# Substitutions in a minibinder against L-serine deaminase

The target was an L-serine deaminase from Bacillota, an enzyme that converts serine to pyruvate and ammonia; the sequence used may be just one domain of it. The site combined helices carrying charged and hydrophobic side chains with an adjoining β-strand.

Target sequence: MREYSAFDILGPIMIGPSSSHTAGAARLGKIAKTIAGGKILKVQFLLHGSFAKTYKGHGTDKALVAGILGMDPWDENLKESIILARKEGIKIEFKEIDLGDVHPNTVKFIIEKDNGETCEMVGSSIGGGNVVISEVDGDKIEFTGSYPTILINHMDVPGMVAKVSDILYKHKINIAFMRVYRKSTRGSGATMVFEVDDLISEDVVNEINEISNIKKIRAINPITEEE

Starting binder, 89 residues: MNEEKKFLEAYVLKKDEDGNPIDIDVEYYSDPKEKLVALSTWHLGTETVDFFEEEEKDIAKKAIEELIEYAKDRDKEVAKTLQEILDLL

In silico complex, binder last:
């Protein structure tokens, strides 16, 4: 993995894919980038617990930003992420927050996009580079990033699960876990989360997106460690 | 292409009057087109990042000189790297 010489050590952190403060943080950032989509103008990182108390000594700020830039945890440029974000015109802010009864390594992302939209995500780094996403755009959901994952925002009407699962069946994609979450506001819609056994192709995304009453679809494929 | 890219980093840990940590990360970056200095300061639950480009280098130099003065009797390796950054500006 990445090695830093003693002369580089005045950066205080060895960054490796197994660290919960670096590998997990980078994975959270990359998932947040994928969920946000489009062009990001500003990200506010609200750090809970251990992330807030020890983040500088572990390079968590750099790892979070690296993920927002699309880097994997083993990227050799990860230590330069804050400068690279500035060069891409992305504003970054970090602040401590108390998110209550959550994992100590939890962060909330608030992302502003160039189209005026905002995106929010809450995620936790739970050890060994593993993560859990617990909130997207204010909706409580759950997925881990260990499986290829499809998030679908849709109208809360009959037949939506059936239509999506039929497309997955036709592409021979097996469902490992699925859940449907209704939004807390009456009449605002629902979110389906599918964790599946196969990588999600553009064809699958496009076919699902053609279903009537689909509002938004996002595909999040897991990070491979072979690279 | 990257042979002229340079990145240096020095981490300075200080405390305020009440004993709260002030964590300062000084980053120097250059490539054929630009030089940048970033000072990232974590204090009291907030991180502030200040960027200094070529035309602002005198401000960065003054800040780095102050950090060298702080570091020289506390951590000679940090002071050495801060001096190296200063020499490149």
């Amino acid at each position: 993995m990445r090695e830093y010489s003693a002369f580089d050590i005045l950066g205080p952190i060895m960054i490796g894919p197994s660290s919960s403060h670096t590998a997990g943080a980078a994975r959270l950032g990359k998932i947040a980038k994928t969920i946000a989509g489009g062009k990001i103008l500003k990200v506010q990182f609200l750090l809970h617990g251990s992330f807030a108390k020890t983040y500088k000594g572990h390079g968590t700020d750099k790892a979070l930003v690296a993920g927002i830039l699309g880097m994997d945890p083993w990227d050799e440029n990860l230590k330069e992420s804050i400068i690279l974000a500035r060069k891409e015109g992305i504003k970054i802010e970090f602040k401590e927050i108390d998110l209550g009864d959550v994992h100590p390594n939890t962060v909330k992302f608030i992302i502003e996009k160039d189209n005026g939209e905002t995106c929010e995500m809450v995620g936790s780094s739970i050890g060994g580079g593993n993560v859990v996403i617990s909130e997207v755009d204010g909706d409580k959901i759950e997925f881990t990033g260990s499986y290829p994952t499809i998030l679908i925002n849709h109208m809360d009407v009959p037949g939506m699960v059936a239509k999506v699962s039929d497309i997955l069946y036709k592409h021979k994609i097996n469902i490992a876990f699925m859940r449907v979450y209704r939004k807390s506001t009456r009449g605002s819609g629902a979110t389906m989360v599918f964790e599946v056994d196969d990588l999600i192709s553009e064809d699958v995304v496009n076919e699902i997106n053609e279903i009537s009453n689909i509002k938004k679809i996002r595909a999040i494929n897991p990070i491979t460690e072979e690279e | 292409m990257n042979e002229e890219k340079k990145f240096l980093e020095a981490y300075v840990l200080k405390k305020d009057e009440d004993g709260n940590p002030i964590d300062i990360d000084v980053e120097y970056y250059s490539d054929p087109k630009e030089k940048l200095v970033a000072l990232s300061t974590w204090h009291l639950g907030t991180e502030t990042v200040d960027f200094f480009e070529e035309e602002e280098k005198d401000i960065a130099k003054k800040a780095i000189e102050e950090l060298i003065e702080y570091a020289k009797d506390r951590d000679k390796e940090v002071a050495k790297t801060l001096q190296e950054i200063l020499d490149l500006l």

All complex structures were predicted, and effects on binding were inferred from their interface scores, not measured. Each mutant was made from the running best and compared with it.

## The strand pairing and its flanks

The mutant G45Y+V78Y scored far below the starting design. Binder Gly45, in a loop, had formed a backbone hydrogen bond with target Glu96, while Val78 in the binder's second helix had only grazed target Leu10. With both tyrosines present, the binder could not be placed reliably. Glycine permits backbone angles that other residues disfavor, so the loop may have been strained, although the added bulk at position 78 could also have been responsible.

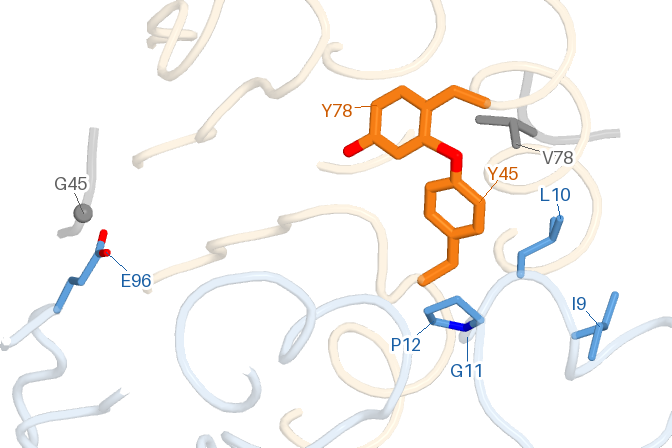
G45Y+V78Y overlaid on the earlier pose near target Ile9, Leu10 and Glu96, with old side chains gray, new ones orange and target residues blue. The close-ups each come from a single predicted structure, whose polar contacts are dashed; the text counts only contacts that most of the models share.

F51I was also far inferior by the score. Phe51, on the binder's fourth strand, had rested against Ile82, Ile83 and Arg86 of a target helix, and the isoleucine mutant had no well-defined binding mode. Hydrophobicity alone appeared insufficient here, perhaps because a short, β-branched side chain lacks the reach and flat face of the ring.

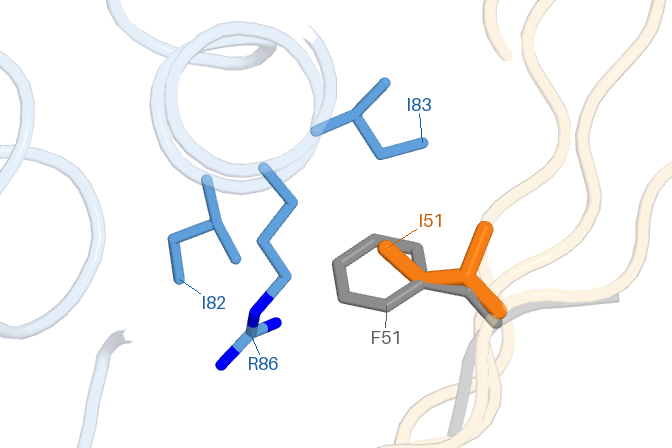
F51I beside target Ile82, Ile83 and Arg86.

E47D, on the same strand, scored far below the starting design. Binder Glu47 had paired its backbone with target Phe94 and lain against both that residue and the like-charged Asp61. The mutant gave no dependable complex. Aspartate keeps the charge but is shorter and less suited to β-strands, so it may have disturbed the pairing without relieving any repulsion.

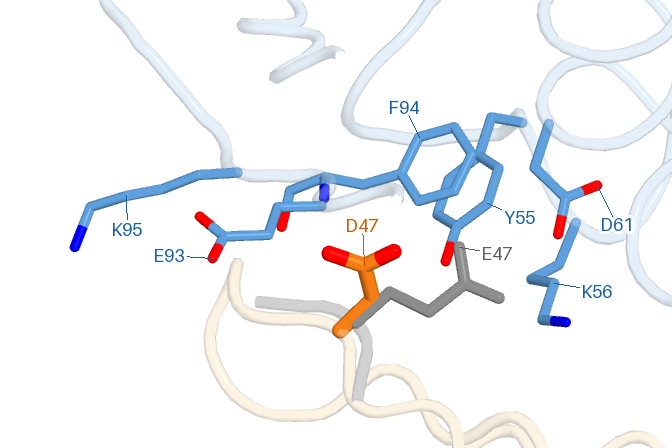
E47D overlaid on the earlier pose near target Tyr55, Lys56, Asp61 and Phe94.

By the score, F51L+E77H was much inferior to the running best. It removed the binder's ring from target Ile82, Ile83 and Arg86 and altered a second-helix residue that had merely brushed target Leu10. The binder's placement became uncertain. The result agreed with a need for an aromatic residue at position 51, though the leucine was not tested apart from the histidine.

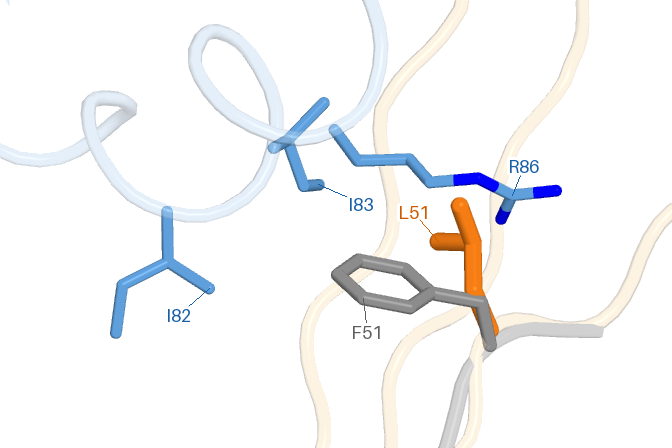
F51L overlaid on the earlier pose beside target Ile82, Ile83 and Arg86.

W42Y+E47N scored far below the running best. Trp42, on the binder's third strand, had nestled against target Leu47, Ala52 and Tyr55, and binder Glu47 had paired with target Phe94. No new contacts could be assigned with confidence. Tyrosine offers less surface than tryptophan, and asparagine shares aspartate's short reach and low strand preference, so either could have outweighed the removal of a negative charge near target Asp61.

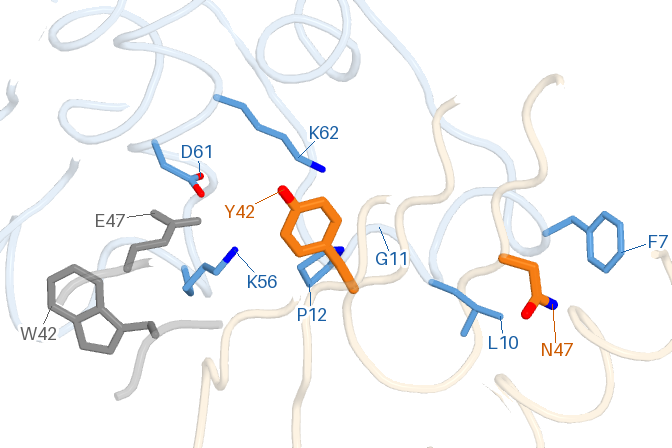
W42Y+E47N overlaid on the earlier pose, with target Phe7, Leu10, Lys56, Asp61 and Lys62.

## The sheet face against the target helices

The pair E9F+E77Y was inferior by a wide margin in the score. Glu9, on the binder's first strand, had formed a salt bridge with target Lys62, whereas binder Glu77 had scarcely reached target Leu10. The prediction yielded no trustworthy arrangement of the two chains. Loss of the salt bridge was a plausible cause, but the two substitutions were not separated.

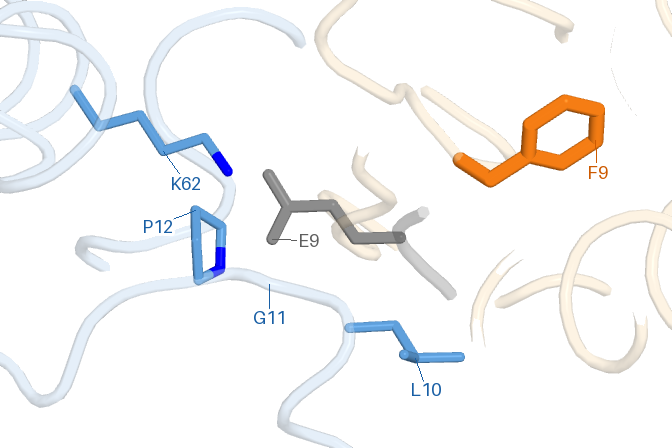
E9F overlaid on the earlier pose near target Leu10, Pro12 and Lys62.

L36M+G45K likewise scored far below the starting design, which remained the running best. Leu36, on the binder's third strand, had lightly touched target Ile83, Arg86 and Lys87, and binder Gly45 had bonded to the backbone of target Glu96. The mutant could not be positioned reliably. Both replacements of Gly45 had now accompanied large losses, suggesting that the loop preferred glycine, although neither was made alone.

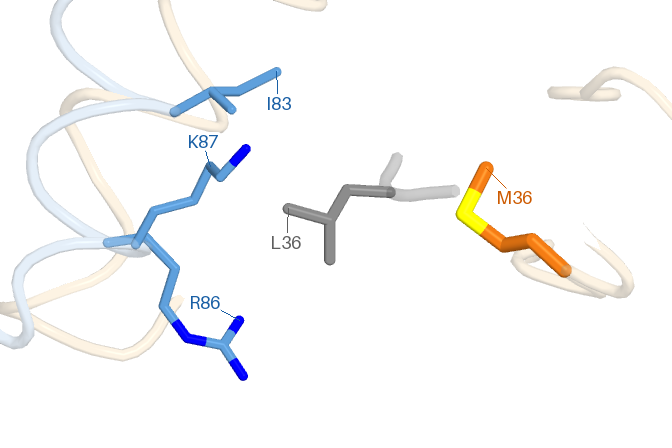
L36M overlaid on the earlier pose beside target Ile83, Arg86 and Lys87.

E9D+D23E scored above the starting design and became the running best. Binder Asp9 preserved the salt bridge with target Lys62. On the binder's second strand, Asp23 had only leaned on target Lys56; the longer Glu23 lay against target Thr54 and Lys56 and hydrogen-bonded to the backbone of Tyr55, Lys56 and Gly57. Elsewhere, binder Ser40 gained a hydrogen bond to target Lys56, and binder Asp75 met target Leu10. The extra methylene at position 23 probably brought the carboxylate within reach of backbone amides, but the improvement could be assigned only to the pair.

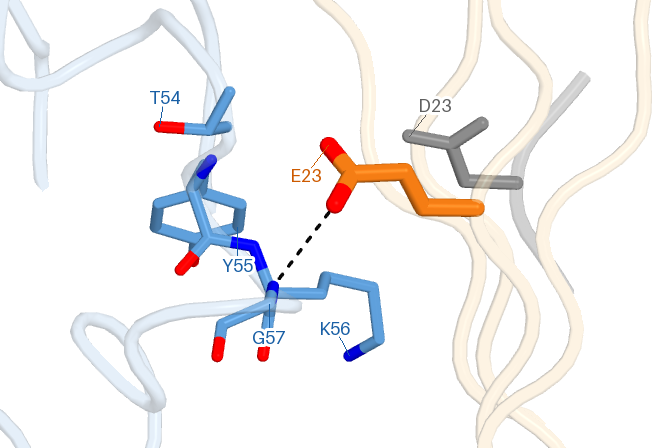
D23E beside target Thr54, Tyr55, Lys56 and Gly57.

Y11D+D75N scored far below this new running best. Tyr11, on the binder's first strand, had covered target Ile9, Ile13, Lys56 and Gly57, while Asp75 in a binder loop had contacted target Leu10. The mutant had no secure placement. Putting a small, charged residue against a partly hydrophobic patch was the more drastic change and seemed the likelier cause, though D75N could not be excluded.

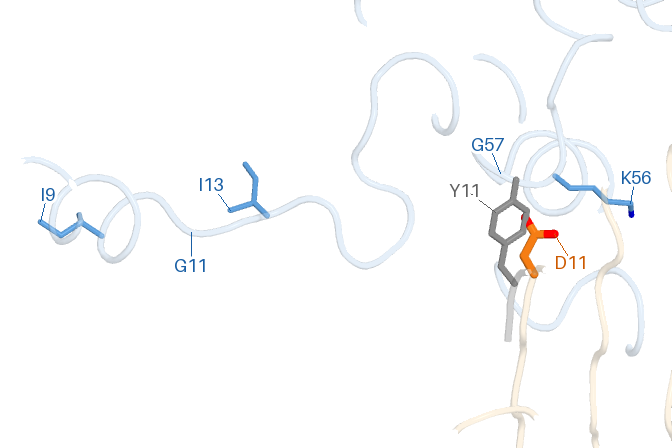
Y11D among target Ile9, Ile13, Lys56 and Gly57.

The single substitution L36A was far inferior by the score. In the running best, binder Leu36 had sat against target Ile83, and with alanine the complex was no longer predicted confidently. A methyl group was probably too small to maintain this hydrophobic contact or to support neighboring binder side chains.

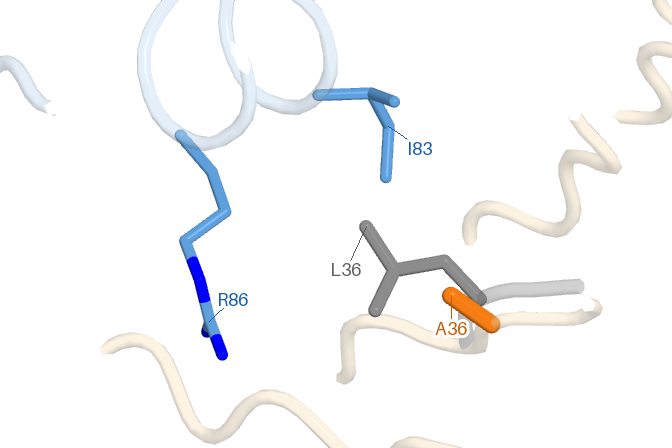
L36A overlaid on the earlier pose near target Ile83 and Arg86.

V49I was superior by the score and was carried forward with E9D+D23E. Val49, on the binder's fourth strand, had hardly reached target Ile82, whereas Ile49 fitted against target Ile82, Ile92 and Phe94. One added carbon apparently filled hydrophobic space between the target's helix and strand while retaining the β-branching that suits a sheet. The contact between binder Asp75 and target Leu10 disappeared, suggesting that it was dispensable.

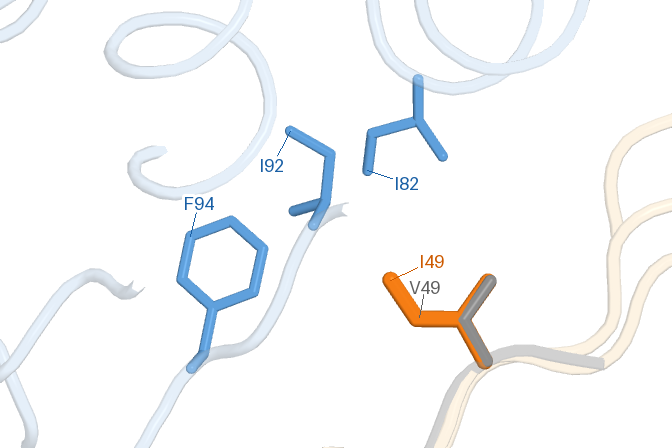
V49I beside target Ile82, Ile92 and Phe94.

## The target's N-terminal segment and the paired strand

A71W scored far below the running best. Ala71, in the binder's first helix, had made no consistent contact with the target, and the tryptophan mutant had no reliable binding mode. The contacts did not explain the loss; the large indole may have disrupted the binder's own packing or its approach to the target.

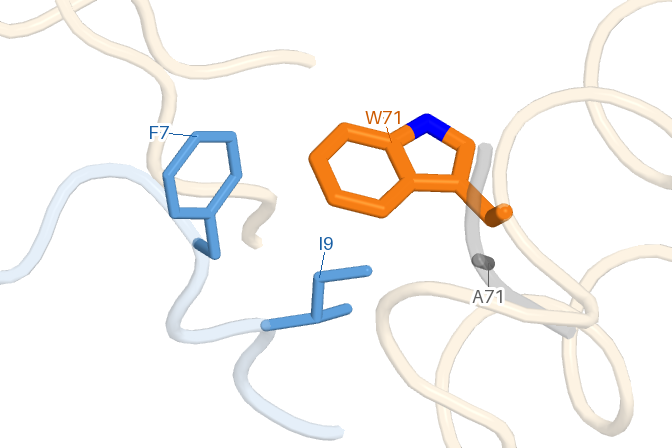
A71W overlaid on the earlier pose near target Phe7 and Ile9.

R74I scored about level with the running best and was not retained. Arg74, in a binder loop, had rested on target Ile9, while Ile74 made no lasting contact with the target. That interaction therefore seemed to contribute little.

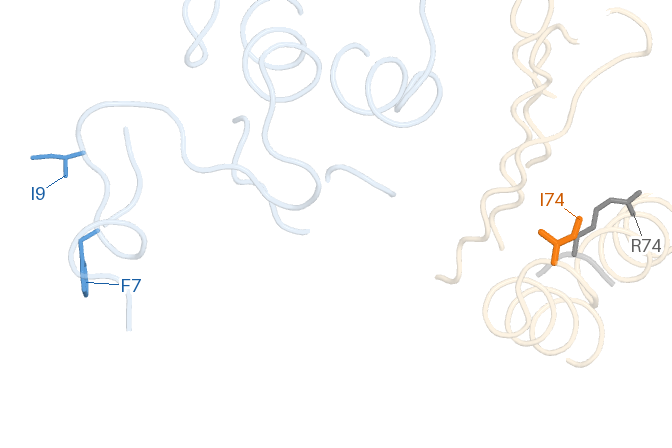
R74I with target Phe7 and Ile9.

E47P was greatly inferior by the score. In the running best, binder Glu47 had a hydrogen bond to target Tyr55 and a salt bridge with target Lys56, in addition to its backbone pairing with target Phe94. The proline mutant could not be placed with confidence. Proline lacks both the carboxylate and a backbone amide hydrogen, and it tends to distort strands. Together with E47D and the E47N-containing mutant, this suggested a need for a long, strand-compatible residue, with glutamate suitable despite the nearby target Asp61.

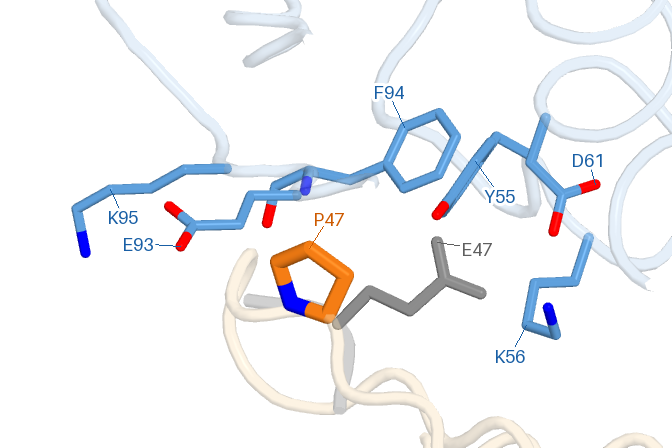
E47P overlaid on the earlier pose near target Tyr55, Lys56, Asp61 and Phe94.

D9I+K15Y, both on the binder's first strand, scored far below the running best. Binder Asp9 had bridged to target Lys62, touched target Pro12 and hydrogen-bonded to the backbone of target Ile13; binder Lys15 had lain against target Tyr4. The mutant's contacts were too uncertain to interpret. As with E9F, a hydrophobic residue at binder position 9 accompanied a large loss, consistent with a preference for an acid, although each case included a second substitution.

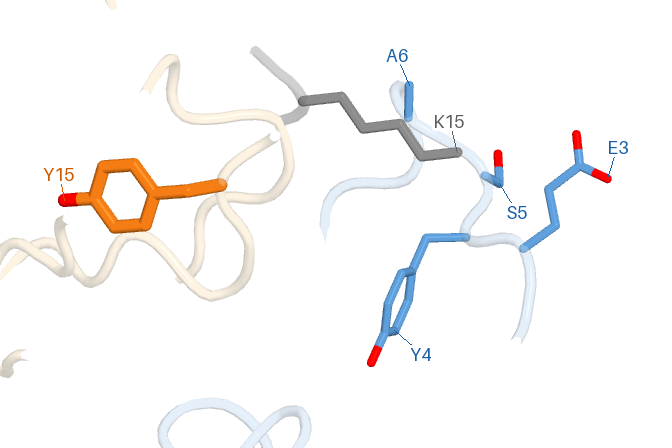
K15Y overlaid on the earlier pose beside target Glu3, Tyr4, Ser5 and Ala6.

## The center and rim of the sheet

E27M+V78A scored above the running best, and both substitutions were kept. Glu27, on the binder's second strand, had formed a salt bridge with target Lys62; Met27 instead lay against that lysine and target Ile82. Binder Ala78 gave up the contact that valine had made with target Ile9, and binder Glu47 gained packing against target Lys56. Because binder Asp9 and Asp25 still paired with target Lys62, a third acid may have been worth less than a flexible hydrophobic side chain. The individual shares of the two substitutions remained unknown.

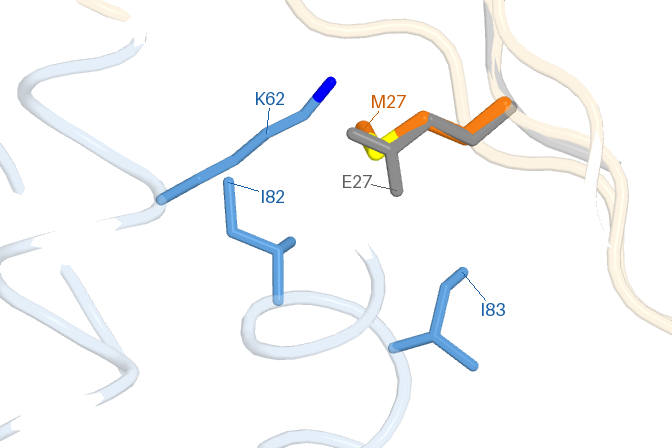
E27M beside target Lys62, Ile82 and Ile83.

L13E left the score essentially unchanged and was not carried forward. Neither leucine nor glutamate at this position on the binder's first strand engaged the target consistently. The packing of binder Glu47 against target Lys56 was lost without evident cost, which argued against it as the main source of the preceding gain.

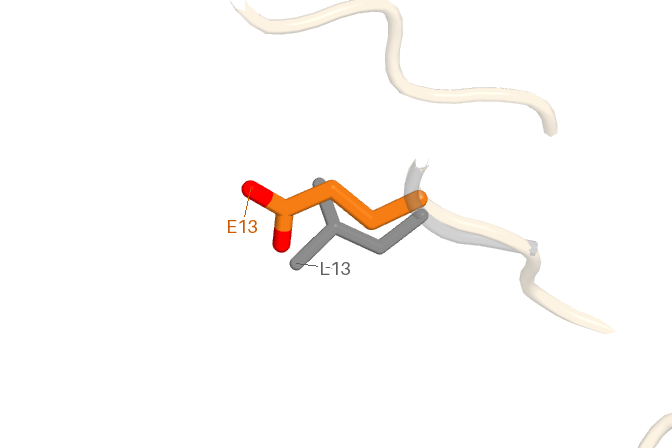
L13E, with no target residue close enough to be drawn.

K5T+A38W was far inferior to the running best by the score. Lys5, in a binder loop, had made a hydrogen bond to target Asn77 and a salt bridge with target Glu80, while Ala38 on the binder's third strand had just skimmed target Ile83. No dependable complex emerged. Threonine could not supply the charge pair, and tryptophan may have crowded the target helix; either could have accounted for the loss.

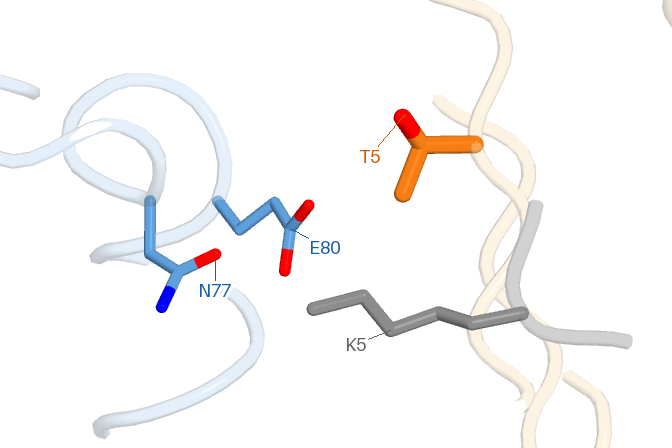
K5T overlaid on the earlier pose near target Asn77 and Glu80.

## The interface as a whole

The best design overall carried E9D+D23E+E27M+V49I+V78A. It scored far above the starting design, and its interface was predicted with confidence.

Final binder sequence: MNEEKKFLDAYVLKKDEDGNPIEIDVMYYSDPKEKLVALSTWHLGTETIDFFEEEEKDIAKKAIEELIEYAKDRDKEAAKTLQEILDLL

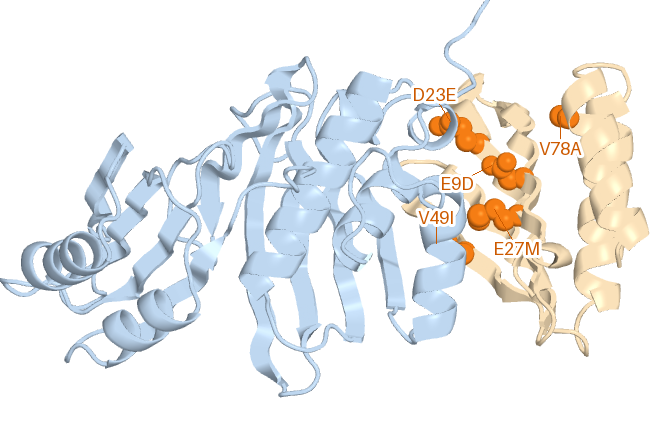
The whole final complex, with the target pale blue, the binder pale orange and side chains that differ from the start shown as orange spheres.

The predictions favored a binder sheet whose edge paired with target Phe94 and Glu96 through binder Glu47 and Gly45. Hydrophobic side chains of suitable size surrounded this pairing. In the final complex, binder Trp42 lay against target Leu47, Ala52, Tyr55 and the paired strand, binder Ile49 against target Ile92, binder Phe51 against target Arg86, and binder Leu36 against target Ile83. Single substitutions supported the choices at binder positions 36, 47, 49 and 51. Support for binder Trp42 and Gly45, for Tyr11 over target Lys56 and Gly57, and for Met27 between target Lys62 and Ile82 came from contacts and double mutants.

The favored polar pattern was largely acidic: binder Asp9 and Asp25 at target Lys62, and a glutamate at binder position 23 long enough to reach the target backbone from Tyr55 to Gly57. Binder Tyr29, Asp31 and Glu34 at target Lys87, and binder Glu53 at target Arg86, extended this pattern but, like Asp25, were never varied. Binder Lys5 supplied the opposite charge for target Glu80.

The predictions disfavored aspartate or proline at binder position 47, loss of the ring at 51, truncation at 36 and tryptophan at 71. Less certainly, they disfavored replacing binder Gly45, Trp42, Tyr11 or Lys5, removing the acid at 9, or adding bulk at 38 or 78. They favored modest changes in reach and packing that left the strand pairing and aromatic contacts intact.